Designing an antibody against an archaeal MoaD/ThiS family protein

This site posed a problem of mixed chemistry. A strand offering backbone hydrogen bonds lay beside short helical stretches, and greasy methionines sat among charged side chains. A binder had to cover nonpolar surface without leaving polar groups unpartnered. The target was an archaeal MoaD/ThiS family protein, and the binder was an antibody Fv. All structures and binding effects here were computed, not observed.

Target sequence: MLVKVRAFAQFREILGKEMDMNIPEGSTVLSLLRSIGASSPAFREQAFAGSGGPNDYILLMINRKRIDPLNDLSILLNEGDELAIFPPVAGG

Starting design: VH: EVQLVESGGGLVQPGGSLRLSCAASGFTNTNLAVHWVRQAPGKGLEWVARIHPKQQIMRYADSVKGRFTISADTSKNTAYLQMNSLRAEDTAVYYCARNVEVDGEEVDAMGYWGQGTLVTVSS VL: DIQMTQSPSSLSASVGDRVTITCRASQDLYLSGRNRLAWYQQKPGKAPKLLIYWASSLHSGVPSRFSGSGSGTDFTLTISSLQPEDFATYYCQQNKTAPLTFGQGTKVEIK

Here is the predicted structure of the unmutated complex.
């Protein structure tokens, strides 16, 4: 299934503005983020905690709906979904 | 011996389609990213697209986004470029290229290149 | 997007000359401990050939007369003593972020 990933702020410098991903049926938000980290060590270093899960302060959205990087990583992705990745926001 | 061989170039009318193939052989690491790079006659190099074959992550130049699709079949060690809605400015030699690996690290630098395949888009 | 500007566009030189080609990026190319810049050589009718990666690392099999230097936005390819086989077009390329972009090329010709 085809999904689009858009990066914002400093993640744009690392990942560029957008990428397309062809991922297996049944892929989750977590499996998607791990695939990006496998292709981009810089993203992996900035977006993941030492335990291998995403940092709790990055902002994630699926189709413009905010998700929680600690509790919503098992959400299944669908054909045509768009994931947005933002770095942490100060004060927030 | 490491080789990349492009095929599928030819003459096509504006608005037409072509599918290019890039067959790889002799690579120990078949997961290294594959690029398409084009060169119009008498012009410089222009990056077109990249795929990471294992992760299936694709990137495109703005000039081809929405018209071209890069793909890879790891079982055949082959990458493809599906080119739709072709325009005269797409006329070029198309190279496939692959990243090098240094000390177990993939380097986003194209160390392996095919011979190129000519695509001509003309009325 | 990161633009790459090379200088000069062309130059004439003799065998044995020292040649310097410069490349300027519109954005800093440093990422995860590396300057994400490569240099390529291309001869007419042939595919490009990788010379330098990470701004200064010599690719396997490339003669030691080729060297790269610079960091951030300003980079240099130097050929310390031109040989007959070095007359070609040279391209820099940033590989920090997609879209990956090449400089416009520098043609090195026989004087």

Residues are numbered sequentially along each chain, not by an antibody scheme. At the start, heavy-chain Q56 and M58 in CDR-H2 formed backbone hydrogen bonds with target N22 and D20, while light-chain CDR-L3 met target E13.

The first mutant combined light-chain L31N and A98G. L31, in CDR-L1, had rested against target A42, and A98 had grazed target G16. With these mutations, predicted association deteriorated sharply. No reliable pose emerged, so a loss of nonpolar contact was only a possible explanation.

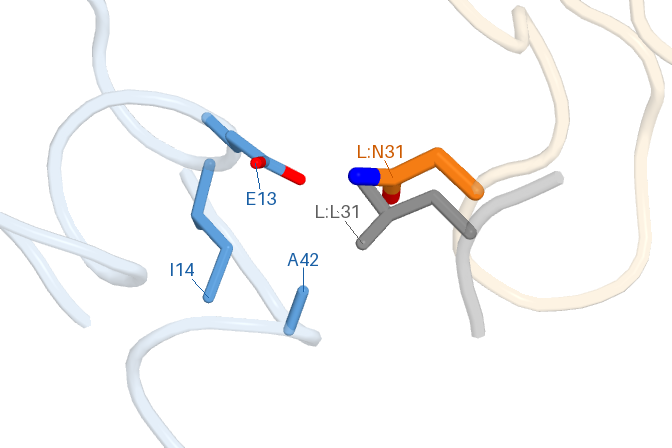
Light-chain L31N near target E13, I14 and A42, with the old side chain gray, the new one orange and target residues blue. Throughout, dashed lines are the polar contacts of just the one model drawn; only those that persist from model to model count as bonds in the text.

Next came light-chain L31W and S32I, replacing the same leucine and a serine that brushed target A42 and E45. My guess from the prediction was that these greatly weakened binding. The model could not place the antibody confidently; the larger side chains may have crowded the target helix.

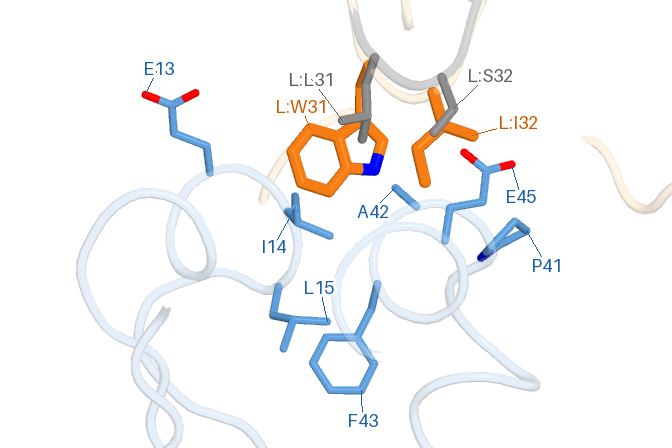
Light-chain L31W and S32I, overlaid on the earlier pose, near target I14, A42 and E45.

Heavy-chain N31D and Q55Y followed. N31 had no lasting target contact, whereas Q55 lay against target S35, A38 and S39. Next to the starting design, this mutant was predicted to bind far better, and it became the best design so far. Y55 kept contact with A38 and S39 and gained a hydrogen bond to the A38 backbone, while D31 made no steady contact. Tyrosine plausibly suited this helix by combining a broad ring with a hydroxyl, although the two mutations were never separated.

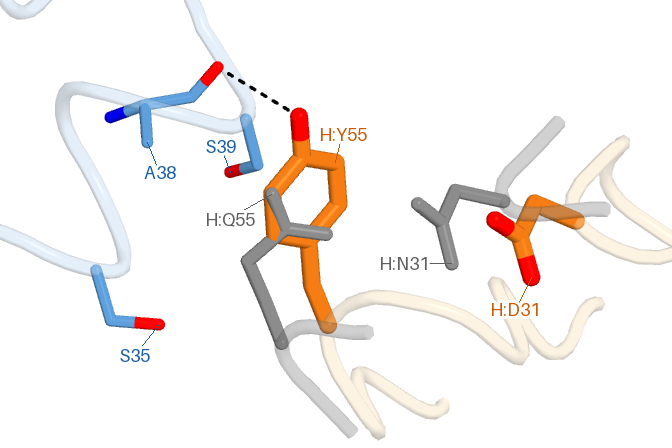
Heavy-chain Q55Y and N31D, with target S35, A38 and S39.

On that background came heavy-chain I57R and light-chain K96Q. I57 had covered target M19 and M21, and K96 only skimmed target E13 and I14 in this model. With this pair, computed association deteriorated severely, and the pair was dropped. There was no trustworthy pose, but a charged arginine would be an awkward neighbor for methionines.

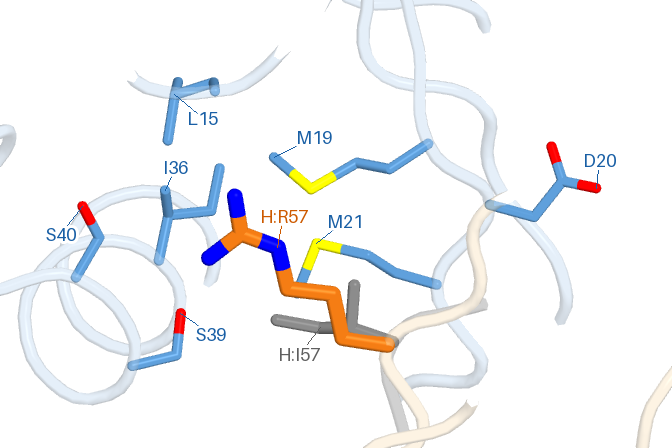
Heavy-chain I57R, overlaid on the earlier pose, near target M19, M21 and S39.

Heavy-chain T30Y was then combined with light-chain T97N and L100D. Only T97 had steadily touched the target, lying against E13 and hydrogen-bonding to its backbone. My reading of the prediction was that binding strengthened, and all three mutations were carried forward. N97 preserved the hydrogen bond and settled against target G16, while Y30 and D100 made no lasting contact. The amide may have fitted the exposed backbone beside this glycine, though its contribution was not isolated.

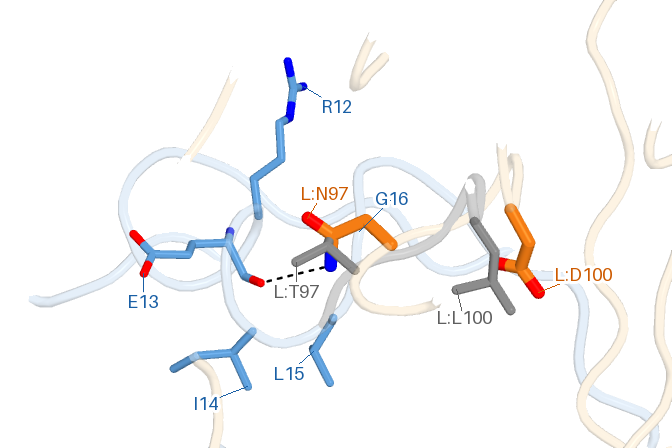
Light-chain T97N and L100D, with target R12 through G16.

Another mutant carried heavy-chain Y55G and I57T with light-chain S32N. These replaced the tyrosine on target A38 and S39, the isoleucine on the methionines and the serine near target A42. Next to the best design so far, it was predicted to bind far worse. No dependable pose was found. Removing the ring and making position 57 more polar probably stripped away useful packing.

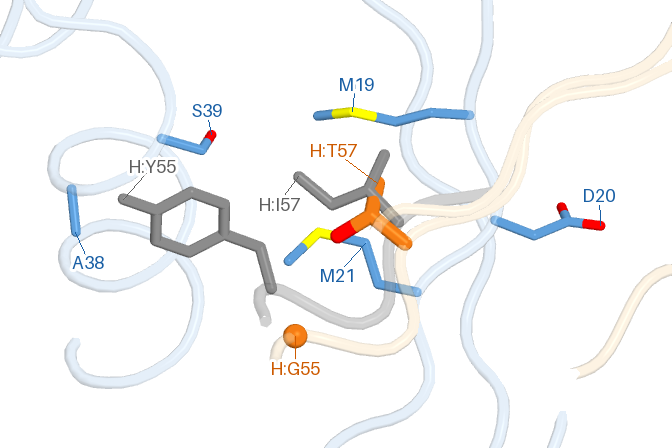
Heavy-chain I57T and Y55G, overlaid on the earlier pose, near target M19, M21, A38 and S39.

Light-chain S32T, L37V and A98G came next; of the old residues, only S32 even grazed the target, at A42. With these mutations, modelled association seemed to hold, and the best design so far stayed in place. T32 brushed A42 and G98 brushed target G16, suggesting that modest changes at the rim were tolerated. That cast suspicion on L31N in the first mutant, albeit on a different background.

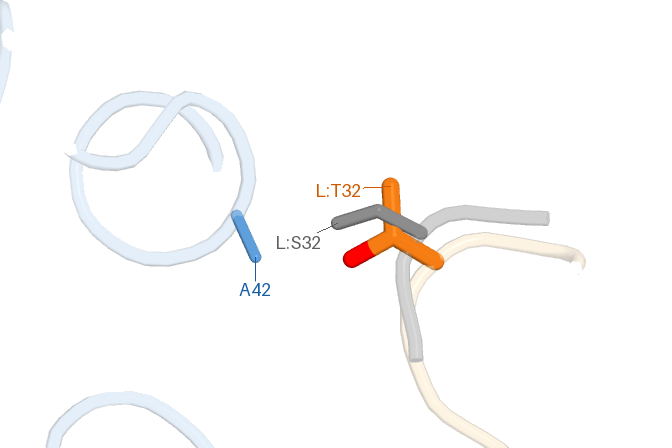
Light-chain S32T beside target A42.

Heavy-chain I57V was joined by light-chain L31E and K96P. I57 covered the methionines, L31 now leaned on target I14, and K96 formed a salt bridge with target E13. My guess from the model was that binding weakened, so these were not kept. V57 still reached both methionines, but E31 only skimmed target E13 and A42, and P96 lost steady contact. Giving up a salt bridge while bringing another acid near E13 was a likely cost.

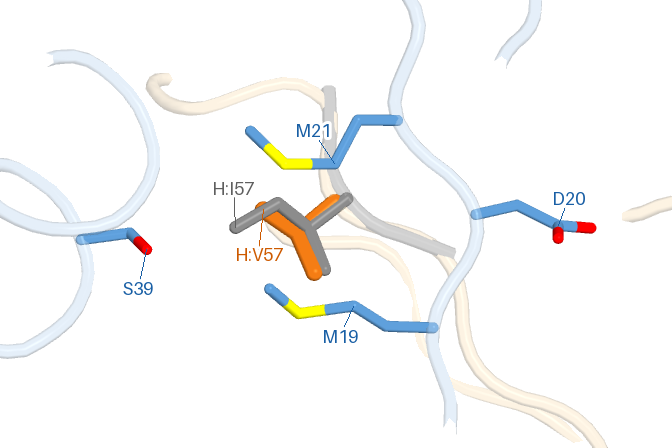
Heavy-chain I57V against target M19, D20, M21 and S39.

Heavy-chain H52D and light-chain H59Q replaced histidines that had no steady target contact in the current model. Compared with the best design so far, this mutant was predicted to bind about equally well, and it was not adopted. Neither new residue engaged the target, which probably explained the indifference.

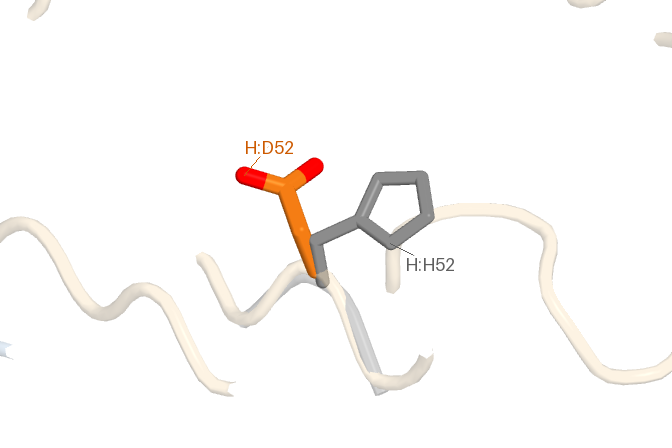
Heavy-chain H52D, with no target residue close enough to draw.

Heavy-chain R59K was paired with light-chain L31S. R59 had hydrogen-bonded to the target L15 backbone and rested on M19, while L31 touched target I14. With this pair, predicted association deteriorated, and it was set aside. K59 kept the arginine's contacts, but S31 left I14 and only grazed target E13. Elsewhere, heavy-chain Y55 lost its hydrogen bond, D62 its salt bridge to target K17, and K65 its packing on target E18. The small serine may have let the interface shift, although lysine could also have contributed.

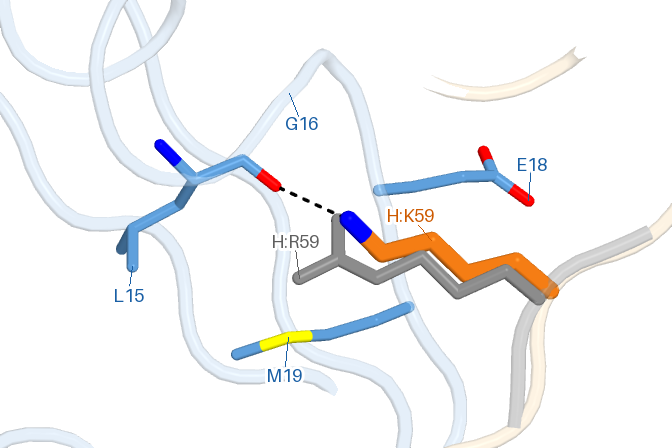
Heavy-chain R59K with target L15, G16, E18 and M19.

Heavy-chain Y55H and I57S, with light-chain S32L, revisited the residues facing target A38, S39, the methionines and A42. I inferred from the prediction that binding weakened greatly, and the mutant was discarded. Its pose was too uncertain to interpret, though serine would offer the methionines little nonpolar surface.

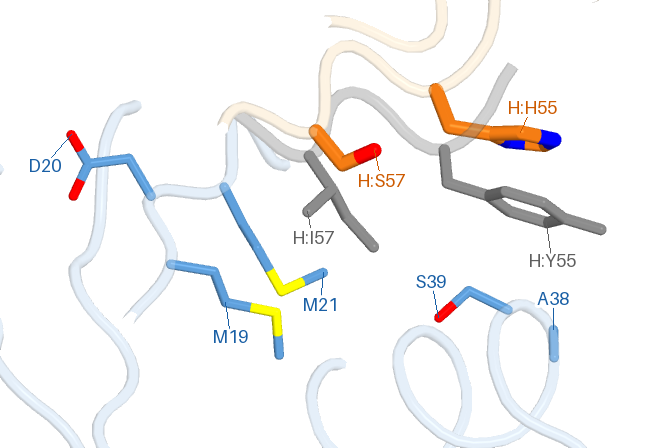
Heavy-chain Y55H and I57S, overlaid on the earlier pose, near target M19, M21, A38 and S39.

Heavy-chain Y55H appeared again with heavy-chain I57M and light-chain Y30G. Besides the helix and methionine contacts, this altered a tyrosine that brushed target E13. Next to the best design so far, the mutant was expected to bind far worse and was rejected. H55 still lay on target A38 and S39 but lacked the hydrogen bond, M57 reached the methionines and S39, and heavy-chain K65 no longer packed against target E18. Histidine's shorter reach may have mattered, as may the flexibility of methionine and glycine.

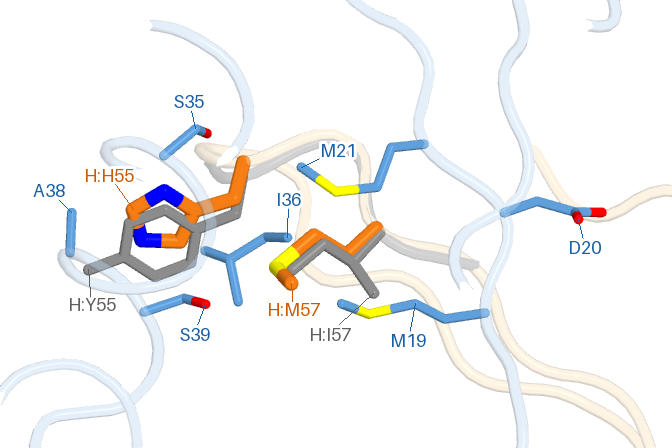
Heavy-chain I57M and Y55H with target M19, M21, A38 and S39.

Heavy-chain N29S and light-chain R36Y changed residues without steady target contacts. With them, computed association deteriorated sharply, and neither was retained. Y36 now pressed against target K17, which lost its salt bridges to heavy-chain D62 and light-chain D1; heavy-chain K65 also lost its packing on target E18. The ring may have displaced K17 from its acidic partners, so a new contact need not have been a gain.

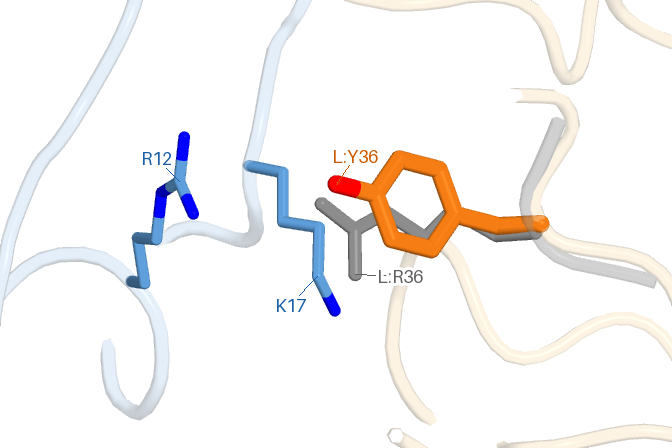
Light-chain R36Y near target R12 and K17, with the old binder overlaid on the new pose.

Heavy-chain Y55I and R59L were combined with light-chain L31E. The old residues had hydrogen-bonded to the backbones of target A38 and L15 and touched target I14, respectively. My guess, following the model, was that binding weakened severely, and the set was dropped. No convincing pose remained, perhaps because I55 and L59 could not supply side-chain hydrogen bonds and E31 put charge beside a nonpolar patch.

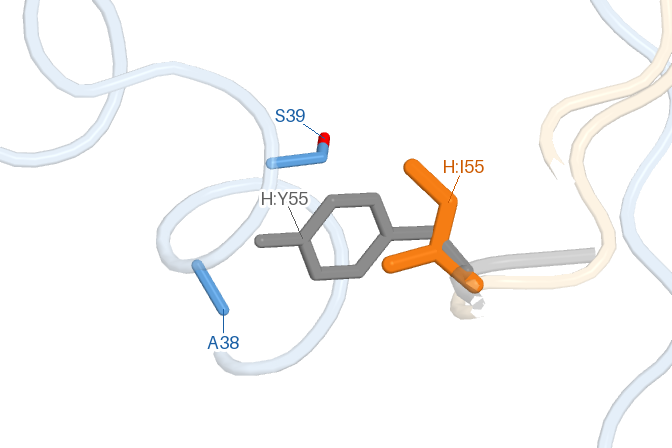
Heavy-chain Y55I, overlaid on the earlier pose, near target A38 and S39.

Heavy-chain R59V and light-chain S32W replaced the arginine on target L15 and M19 and the serine near target A42. Against the best design so far, this mutant was predicted to bind worse. V59 retained M19 but lost the backbone hydrogen bond, while W32 spread over target P41, A42 and E45. The added surface apparently did not compensate, or was itself unfavorable.

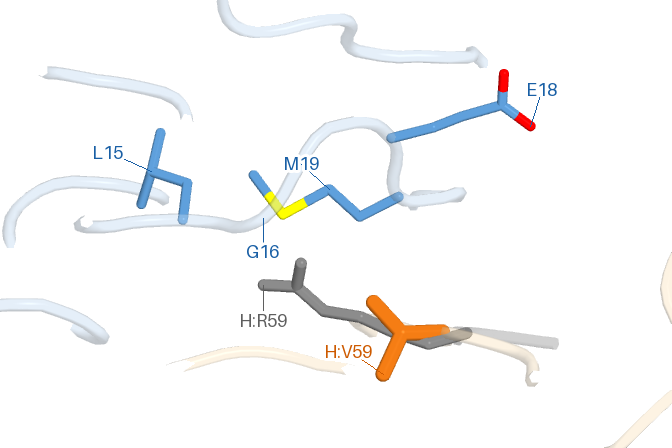
Heavy-chain R59V with target L15, G16, E18 and M19.

The overall best design carried heavy-chain T30Y, N31D and Q55Y with light-chain T97N and L100D. It was predicted to bind far better than the start, with a moderately confident interface.

Final design: VH: EVQLVESGGGLVQPGGSLRLSCAASGFTNYDLAVHWVRQAPGKGLEWVARIHPKYQIMRYADSVKGRFTISADTSKNTAYLQMNSLRAEDTAVYYCARNVEVDGEEVDAMGYWGQGTLVTVSS VL: DIQMTQSPSSLSASVGDRVTITCRASQDLYLSGRNRLAWYQQKPGKAPKLLIYWASSLHSGVPSRFSGSGSGTDFTLTISSLQPEDFATYYCQQNKNAPDTFGQGTKVEIK

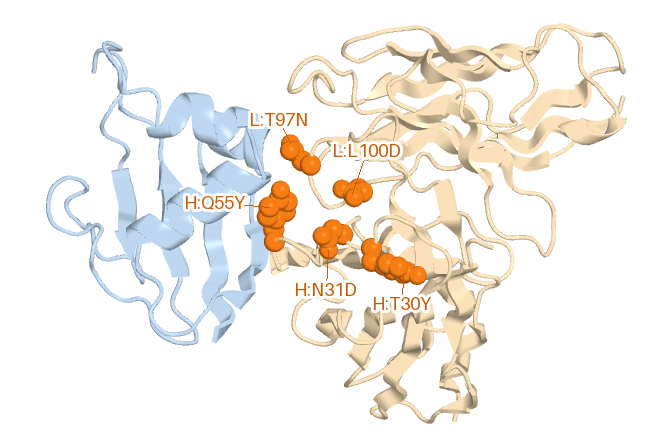
The final complex, with target pale blue, binder pale orange and mutated side chains as orange spheres.

The predictions favored an interface built around heavy-chain CDR-H2, although mutations always came in groups, leaving individual roles inferred. Heavy-chain Q56 and M58 paired with the target strand through their backbones. Heavy-chain position 55 favored tyrosine against target A38 and S39, position 57 isoleucine over M19 and M21, and position 59 a long hydrogen-bond donor such as arginine for the L15 backbone. On the light chain, the preferred set was nonpolar L31 at target I14, positive K96 at E13, and polar N97 at the E13 backbone. Target K17 was served by acidic heavy-chain D62 and light-chain D1, and target E18 by heavy-chain K65. The predictions argued against polar or charged replacements at heavy-chain 57 and light-chain 31, surrendering the hydrogen bonds to the target backbone, and adding bulk beside target K17.